# How side-chain changes shape a minibinder for a four-helix bundle protein

The target is a four-helix bundle protein from unclassified Acidobacteriota, possibly one domain of a larger protein. Its binding site is mostly helical, with nonpolar side chains lying among lysines and arginines.

Target sequence: MGEEAELLKARSMKFALDVCALIKQLPYEEPGPTVRRQLAKSSTSVAFNYRAACRGRSHAEYTAKIGVVAEESDETLGWLECIEAAKLISQTKLADLLQEAKELCAIFSASYGTARRKEGGNSR

Starting minibinder, 72 residues: QLSTEELVEELIEEFRELLRENSDGDDEEGEREEDDDTEIVLIILGNMAEAGFSKEDIKEFFAGLVKIFVLN

All structures and binding outcomes here are computed, and none has been measured.

The binder meets the target through helix 2, helix 3 and the loop between them. Every substitution is in the binder, and each round starts from the best design so far.

## Round 1: Ile40Tyr

Ile40Tyr is predicted to destabilize the complex. In helix 2, Ile40 rests against target Arg36 and Arg37. The larger tyrosine keeps Arg36, reaches target Cys20, Ile23 and Lys24, and hydrogen-bonds to the Cys20 backbone. Meanwhile, binder Asp36 loses its salt bridge to target Arg36, and binder Glu33 and Ile43 leave target Tyr28 and Arg37, respectively. Accommodating the ring seems to cost more than it gains, so Ile40 stays.

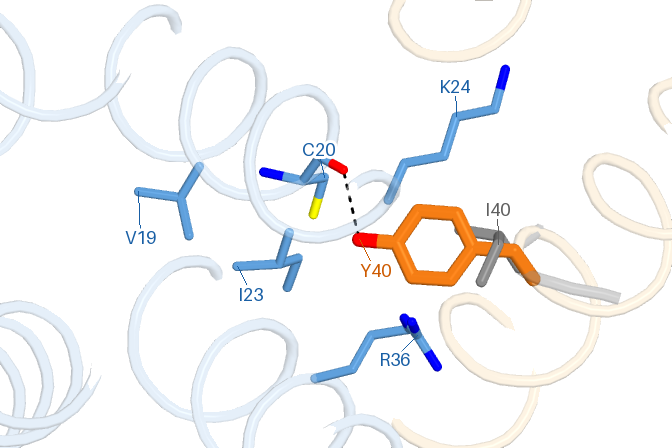
Ile40Tyr near target Cys20, Ile23, Lys24 and Arg36, with the old binder overlaid on the new pose, the old side chain gray, the new one orange and target residues blue. Throughout, dashed lines are the polar contacts of just the one model drawn; the text goes by what most predictions agree on, which may be fewer bonds.

## Round 2: Asp57Gln, Gly64Leu, Ile68Lys, Asn72Glu

Introducing these four substitutions is expected to lower binding sharply, and they are dropped. Beforehand, binder Asp57 forms a salt bridge with target Arg51, and binder Ile68 covers target Leu17, Cys20 and Ala21. Binder Gly64 and Asn72 only graze the surface. The variant has no reliable pose, but removing a charge pair and putting lysine on a nonpolar patch are plausible costs.

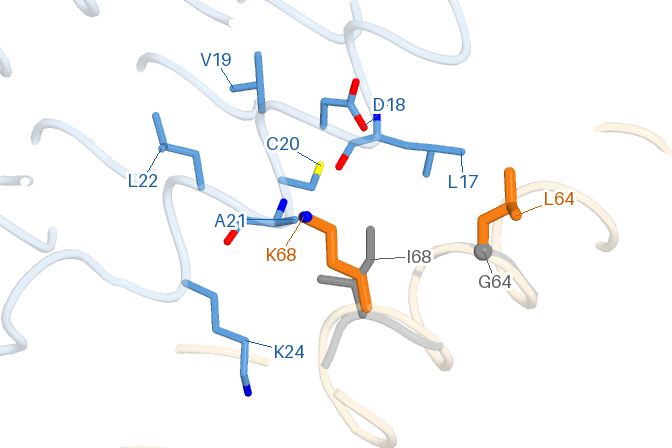
Ile68Lys and Gly64Leu, overlaid on the earlier pose, near target Leu17, Cys20, Ala21 and Lys24.

## Round 3: Asp37Asn, Met48Arg, Leu65Asp, Phe69Gln

In the prediction, this form performs far worse than the best design so far. Binder Asp37 originally hydrogen-bonds to target Tyr28, while binder Met48, Leu65 and Phe69 lie against target Phe48, Cys20 and Lys24, respectively. Making three hydrophobic contacts charged or polar probably undermines the packing, although the new pose is too uncertain to tell. None is kept.

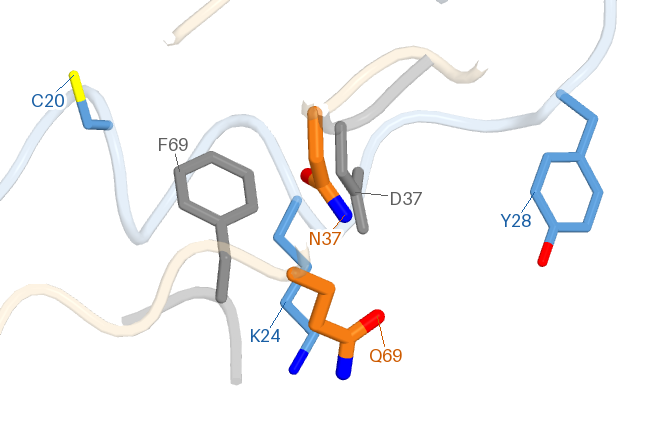
Phe69Gln and Asp37Asn with target Cys20, Lys24 and Tyr28.

## Round 4: Glu33Asp, Asn47His, Phe53Asp, Phe61Lys

With this mutant, predicted binding is greatly diminished, and the starting design stands. Binder Glu33 normally touches target Tyr28, and binder Asn47 hydrogen-bonds to target Thr44, Ser45 and the Lys41 backbone. Both binder phenylalanines meet target Phe48, with Phe61 also covering target Met13, Leu17 and Thr44. Lysine seems ill suited to that largely nonpolar patch, but four changes and no dependable pose leave the cause open.

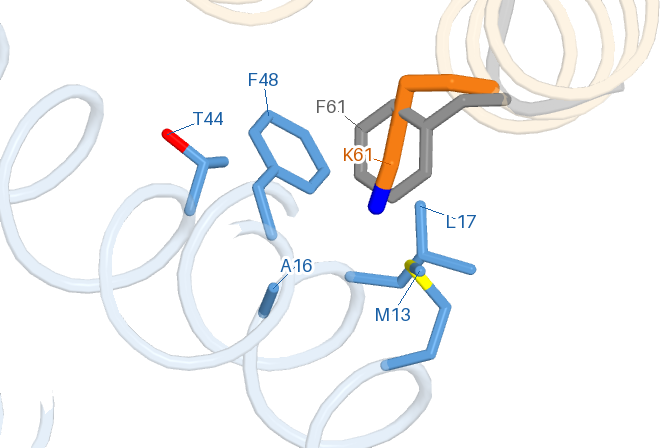
Phe61Lys, overlaid on the earlier pose, near target Met13, Leu17, Thr44 and Phe48.

## Round 5: Phe53Glu

The computed outcome of Phe53Glu is a gain in binding. In the binder's loop, Phe53 leans on target Phe48 and Arg51. Glutamate keeps both contacts and adds salt bridges to target Arg51 and Arg55, while binder Ala51 settles against target Phe48. It likely suits this spot because its methylene groups can pack while its carboxylate pairs with the arginines. Glu53 is carried forward.

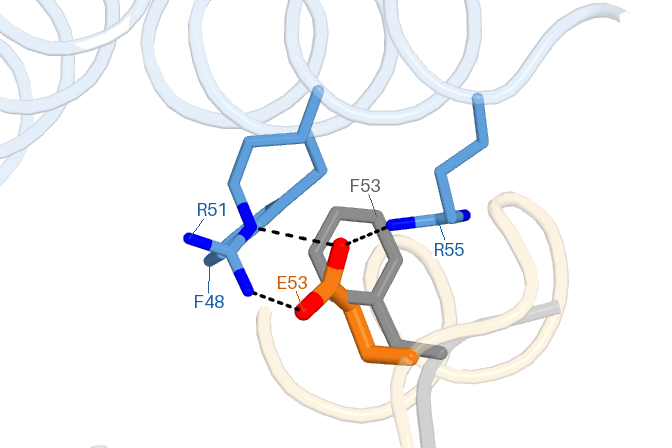
Phe53Glu with target Phe48, Arg51 and Arg55.

## Round 6: Asp36Glu

With Asp36Glu, modelled binding holds steady. Either acid at this helix 2 position touches target Tyr28 and pairs with target Arg36. The longer glutamate adds packing against target Pro33 and Arg36, but binder Glu39 loses target Arg37. The extra reach brings no apparent net benefit, so Asp36 stays.

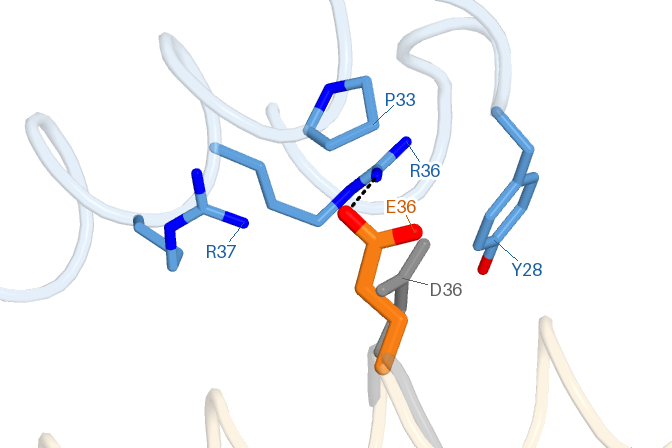
Asp36Glu with target Tyr28, Pro33, Arg36 and Arg37.

## Round 7: Phe61Met

Phe61Met destabilizes the modelled complex and is set aside. From helix 3, the ring spans target Met13, Leu17 and Phe48, whereas methionine here reaches only Leu17. In this background, the flexible chain apparently covers the hydrophobic patch less well.

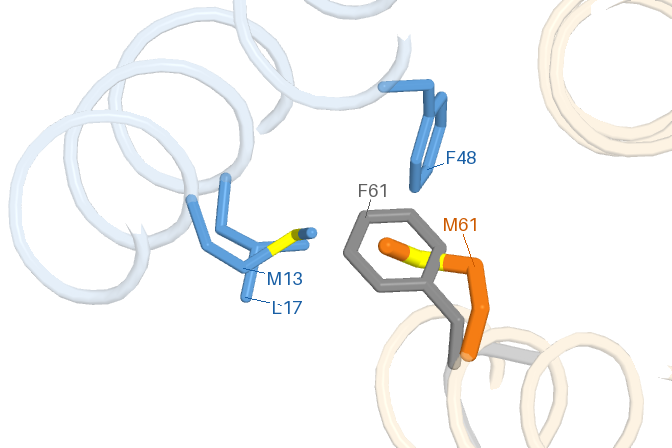
Phe61Met with target Met13, Leu17 and Phe48.

## Round 8: Gly52Tyr

Introducing Gly52Tyr is predicted to leave binding intact. Glycine and tyrosine alike only brush target Arg55 from the binder's loop, although binder Asn47 picks up contact with target Phe48. The ring seems to find little to hold, and Gly52 stays.

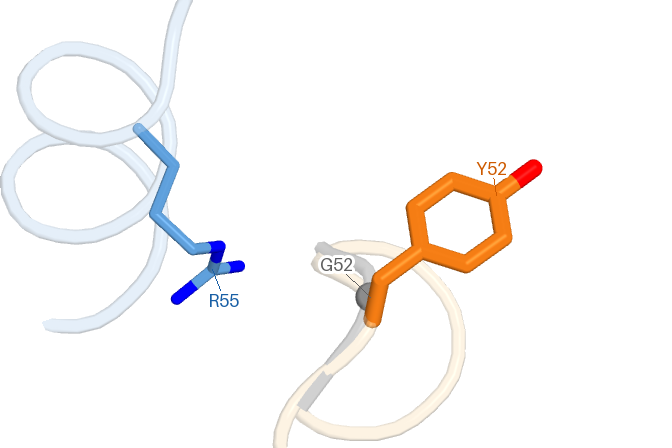
Gly52Tyr beside target Arg55.

## Round 9: Ile68Glu

The Ile68Glu form is predicted to perform worse than the best design so far. Binder Ile68 sits against target Cys20, while glutamate merely skims target Ala21. Over in helix 2, binder Asp36 and Asp37 also lose their contacts with target Tyr28. A carboxylate is probably a poor match for the nonpolar surface around target Cys20, so isoleucine remains.

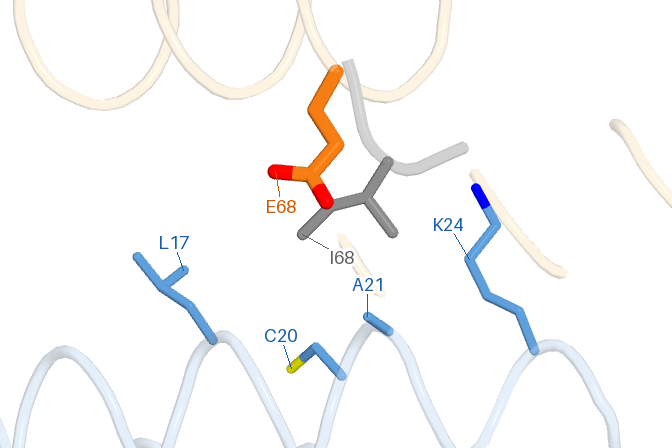
Ile68Glu with target Leu17, Cys20, Ala21 and Lys24.

## Round 10: Asp36Ser, Glu39Gln, Ile43Ala, Phe69Leu

For this mutant, computed binding is severely diminished, and the set is discarded. It removes the acid that pairs with target Arg36, neutralizes another beside target Arg37, and trims the side chains lying along target Arg37, Lys41 and Lys24. Both charge pairing and packing may suffer, but the variant cannot be placed reliably enough to check.

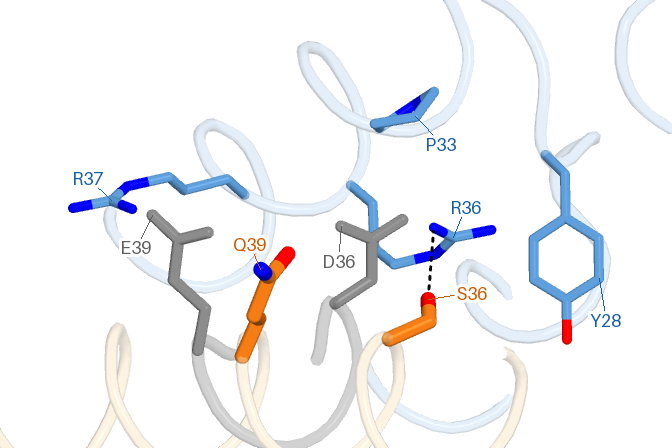
Asp36Ser and Glu39Gln with target Tyr28, Pro33, Arg36 and Arg37.

## Round 11: Glu53Tyr

The predicted outcome of Glu53Tyr is a loss of binding. Tyrosine still lies against target Phe48 and Arg51, but the salt bridges to target Arg51 and Arg55 disappear, and new packing elsewhere does not compensate. Both aromatic residues now trail glutamate, which suggests that its charge matters here. Glu53 stays.

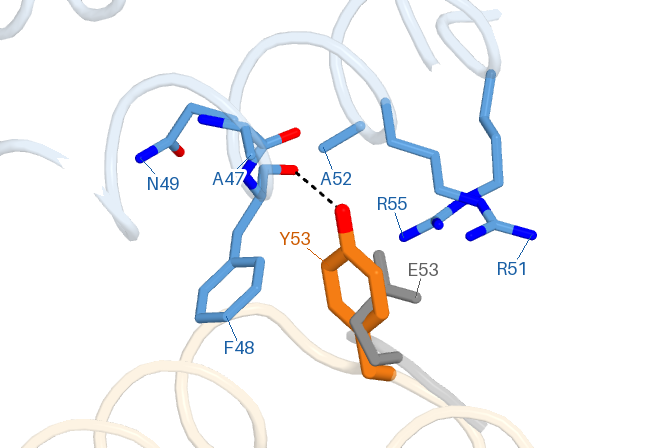
Glu53Tyr with target Phe48, Arg51 and Arg55.

## Round 12: Glu33Gln

With Glu33Gln, expected binding stays about level, and Glu33 is retained. Both side chains touch target Tyr28, so this contact seems not to need a charge. Binder Asp36 and Asp37 lose their hold on that tyrosine, and the contacts do not explain why this costs so little.

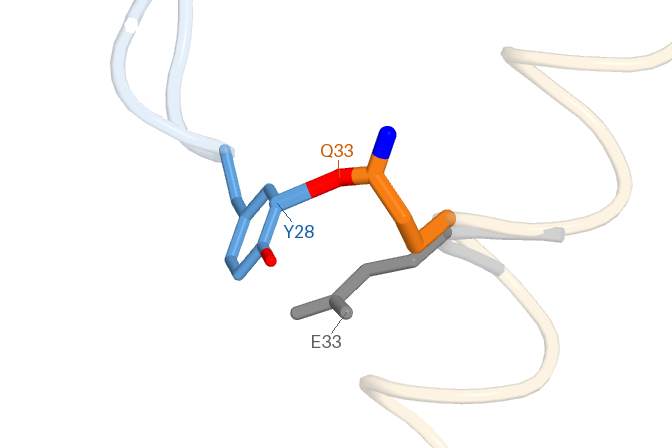
Glu33Gln beside target Tyr28.

## Round 13: Asn47His

Asn47His destabilizes the predicted complex. The asparagine in helix 2 hydrogen-bonds to target Thr44, Ser45 and the Lys41 backbone, whereas histidine simply rests against Lys41. Its bulkier ring probably cannot reproduce the amide's donor and acceptor geometry. Asn47 stays.

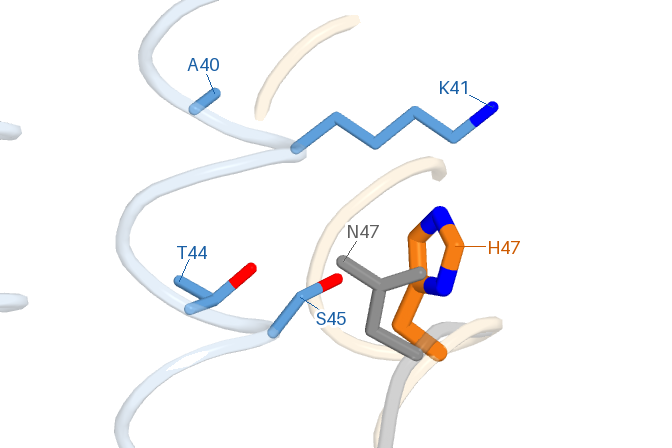
Asn47His with target Ala40, Lys41, Thr44 and Ser45.

## Round 14: Ile44Phe, Ala51Asp, Glu53Leu, Asp57Pro

Introducing this set is predicted to lower binding steeply, so it is dropped. Binder residue 44 shifts from target Ala40 and Thr44 to Cys20, Ile23 and Ala40. Binder Asp51 makes no lasting contact, where alanine touched target Phe48 and made a backbone hydrogen bond to target Arg55. Binder Leu53 and Pro57 touch target Phe48 but cannot form the former salt bridges, and proline may also distort helix 3. Any of these could contribute.

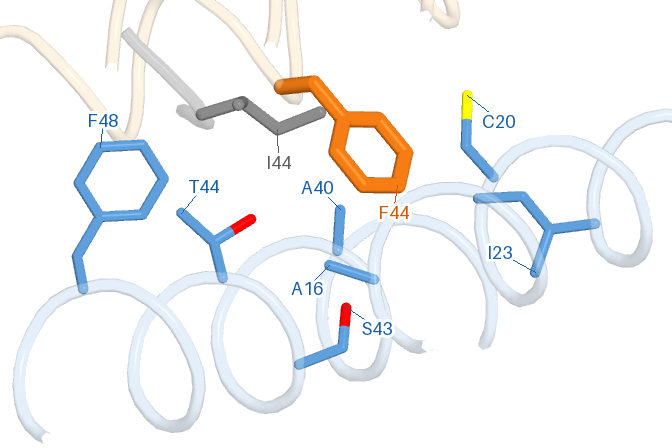
Ile44Phe with target Cys20, Ile23, Ala40 and Thr44.

## Round 15: Leu2Ile, Ile40Val, Met48Ala, Phe61Met

This form is computed to perform better than the best design so far, and all four substitutions are carried forward. Binder residue 2 has no stable target contact before or after. Binder Val40 keeps target Arg36 and Arg37 but gives up Ala40. Binder Ala48 still touches target Phe48, now joined by binder Asn47.

Unlike in round 7, binder Met61 reaches target Met13, Leu17 and Phe48, just as phenylalanine does. Smaller side chains on helix 2 may let the binder settle differently, but no single substitution can take the credit.

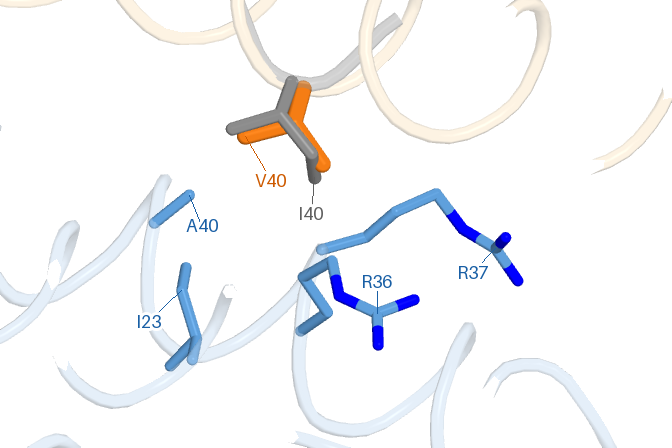
Ile40Val with target Ile23, Arg36, Arg37 and Ala40.

## Round 16: Glu33Val, Ile44Leu, Ala48Gly, Ile68Asn

In this mutant, predicted binding is much diminished, and nothing is kept. The original side chains span the site, touching target Tyr28, Ala40, Thr44, Phe48, Cys20 and Ala21. Glycine may loosen helix 2, and asparagine may suit the nonpolar patch poorly. Without a trustworthy pose, these remain guesses.

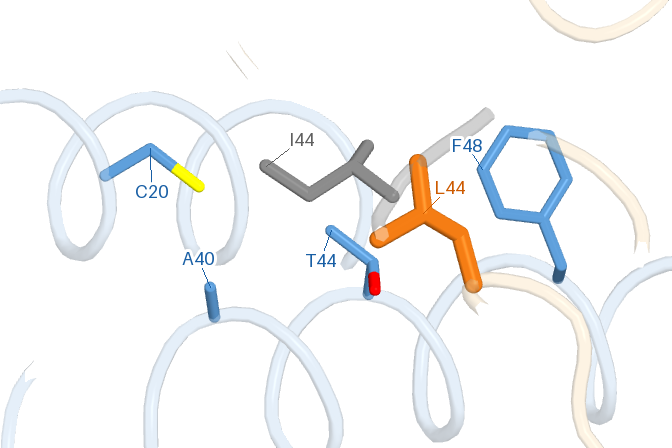
Ile44Leu with target Cys20, Ala40, Thr44 and Phe48.

## Round 17: Glu39Gln

The modelled outcome of Glu39Gln is no real change in binding. Binder Glu39 lies against target Arg37, while glutamine hardly reaches it, suggesting that this contact contributes little. Glu39 stays.

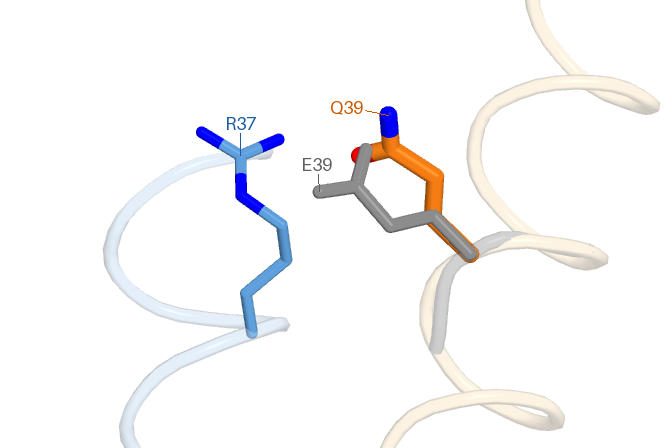
Glu39Gln beside target Arg37.

## What this target wants from a binder

The best design overall comes from round 15. It carries Leu2Ile, Ile40Val, Met48Ala, Phe53Glu and Phe61Met, and is predicted to bind far better than the start, with a confidently modelled interface.

Final sequence: QISTEELVEELIEEFRELLRENSDGDDEEGEREEDDDTEVVLIILGNAAEAGESKEDIKEMFAGLVKIFVLN

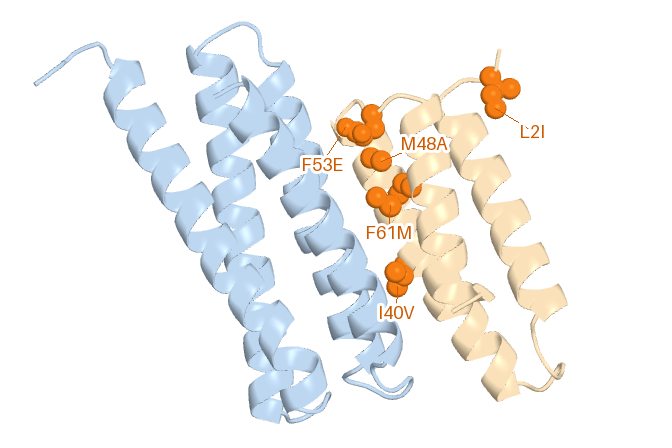
The whole final complex, with the target pale blue, the binder pale orange and side chains that differ from the start as orange spheres.

The predictions favor glutamate at binder position 53, facing target Arg51 and Arg55, and asparagine at 47 for its hydrogen bonds. They also favor hydrophobic side chains at binder positions 61 and 68, covering the surface around target Met13, Leu17 and Cys20. Methionine serves at 61 in the combination that includes binder Val40 and Ala48, but falls short alone.

The favored design also keeps salt bridges from binder Asp36, Asp37 and Asp57, and packing from binder Ile43, Ile44, Leu65 and Phe69. Of these, only Asp36 is tested singly, and it accepts glutamate. Binder positions 33, 39 and 52 tolerate the single changes tried.

The predictions argue against tyrosine at 40, histidine at 47, an aromatic in place of Glu53, glutamate at 68, and removing several salt bridges or hydrophobic contacts at once.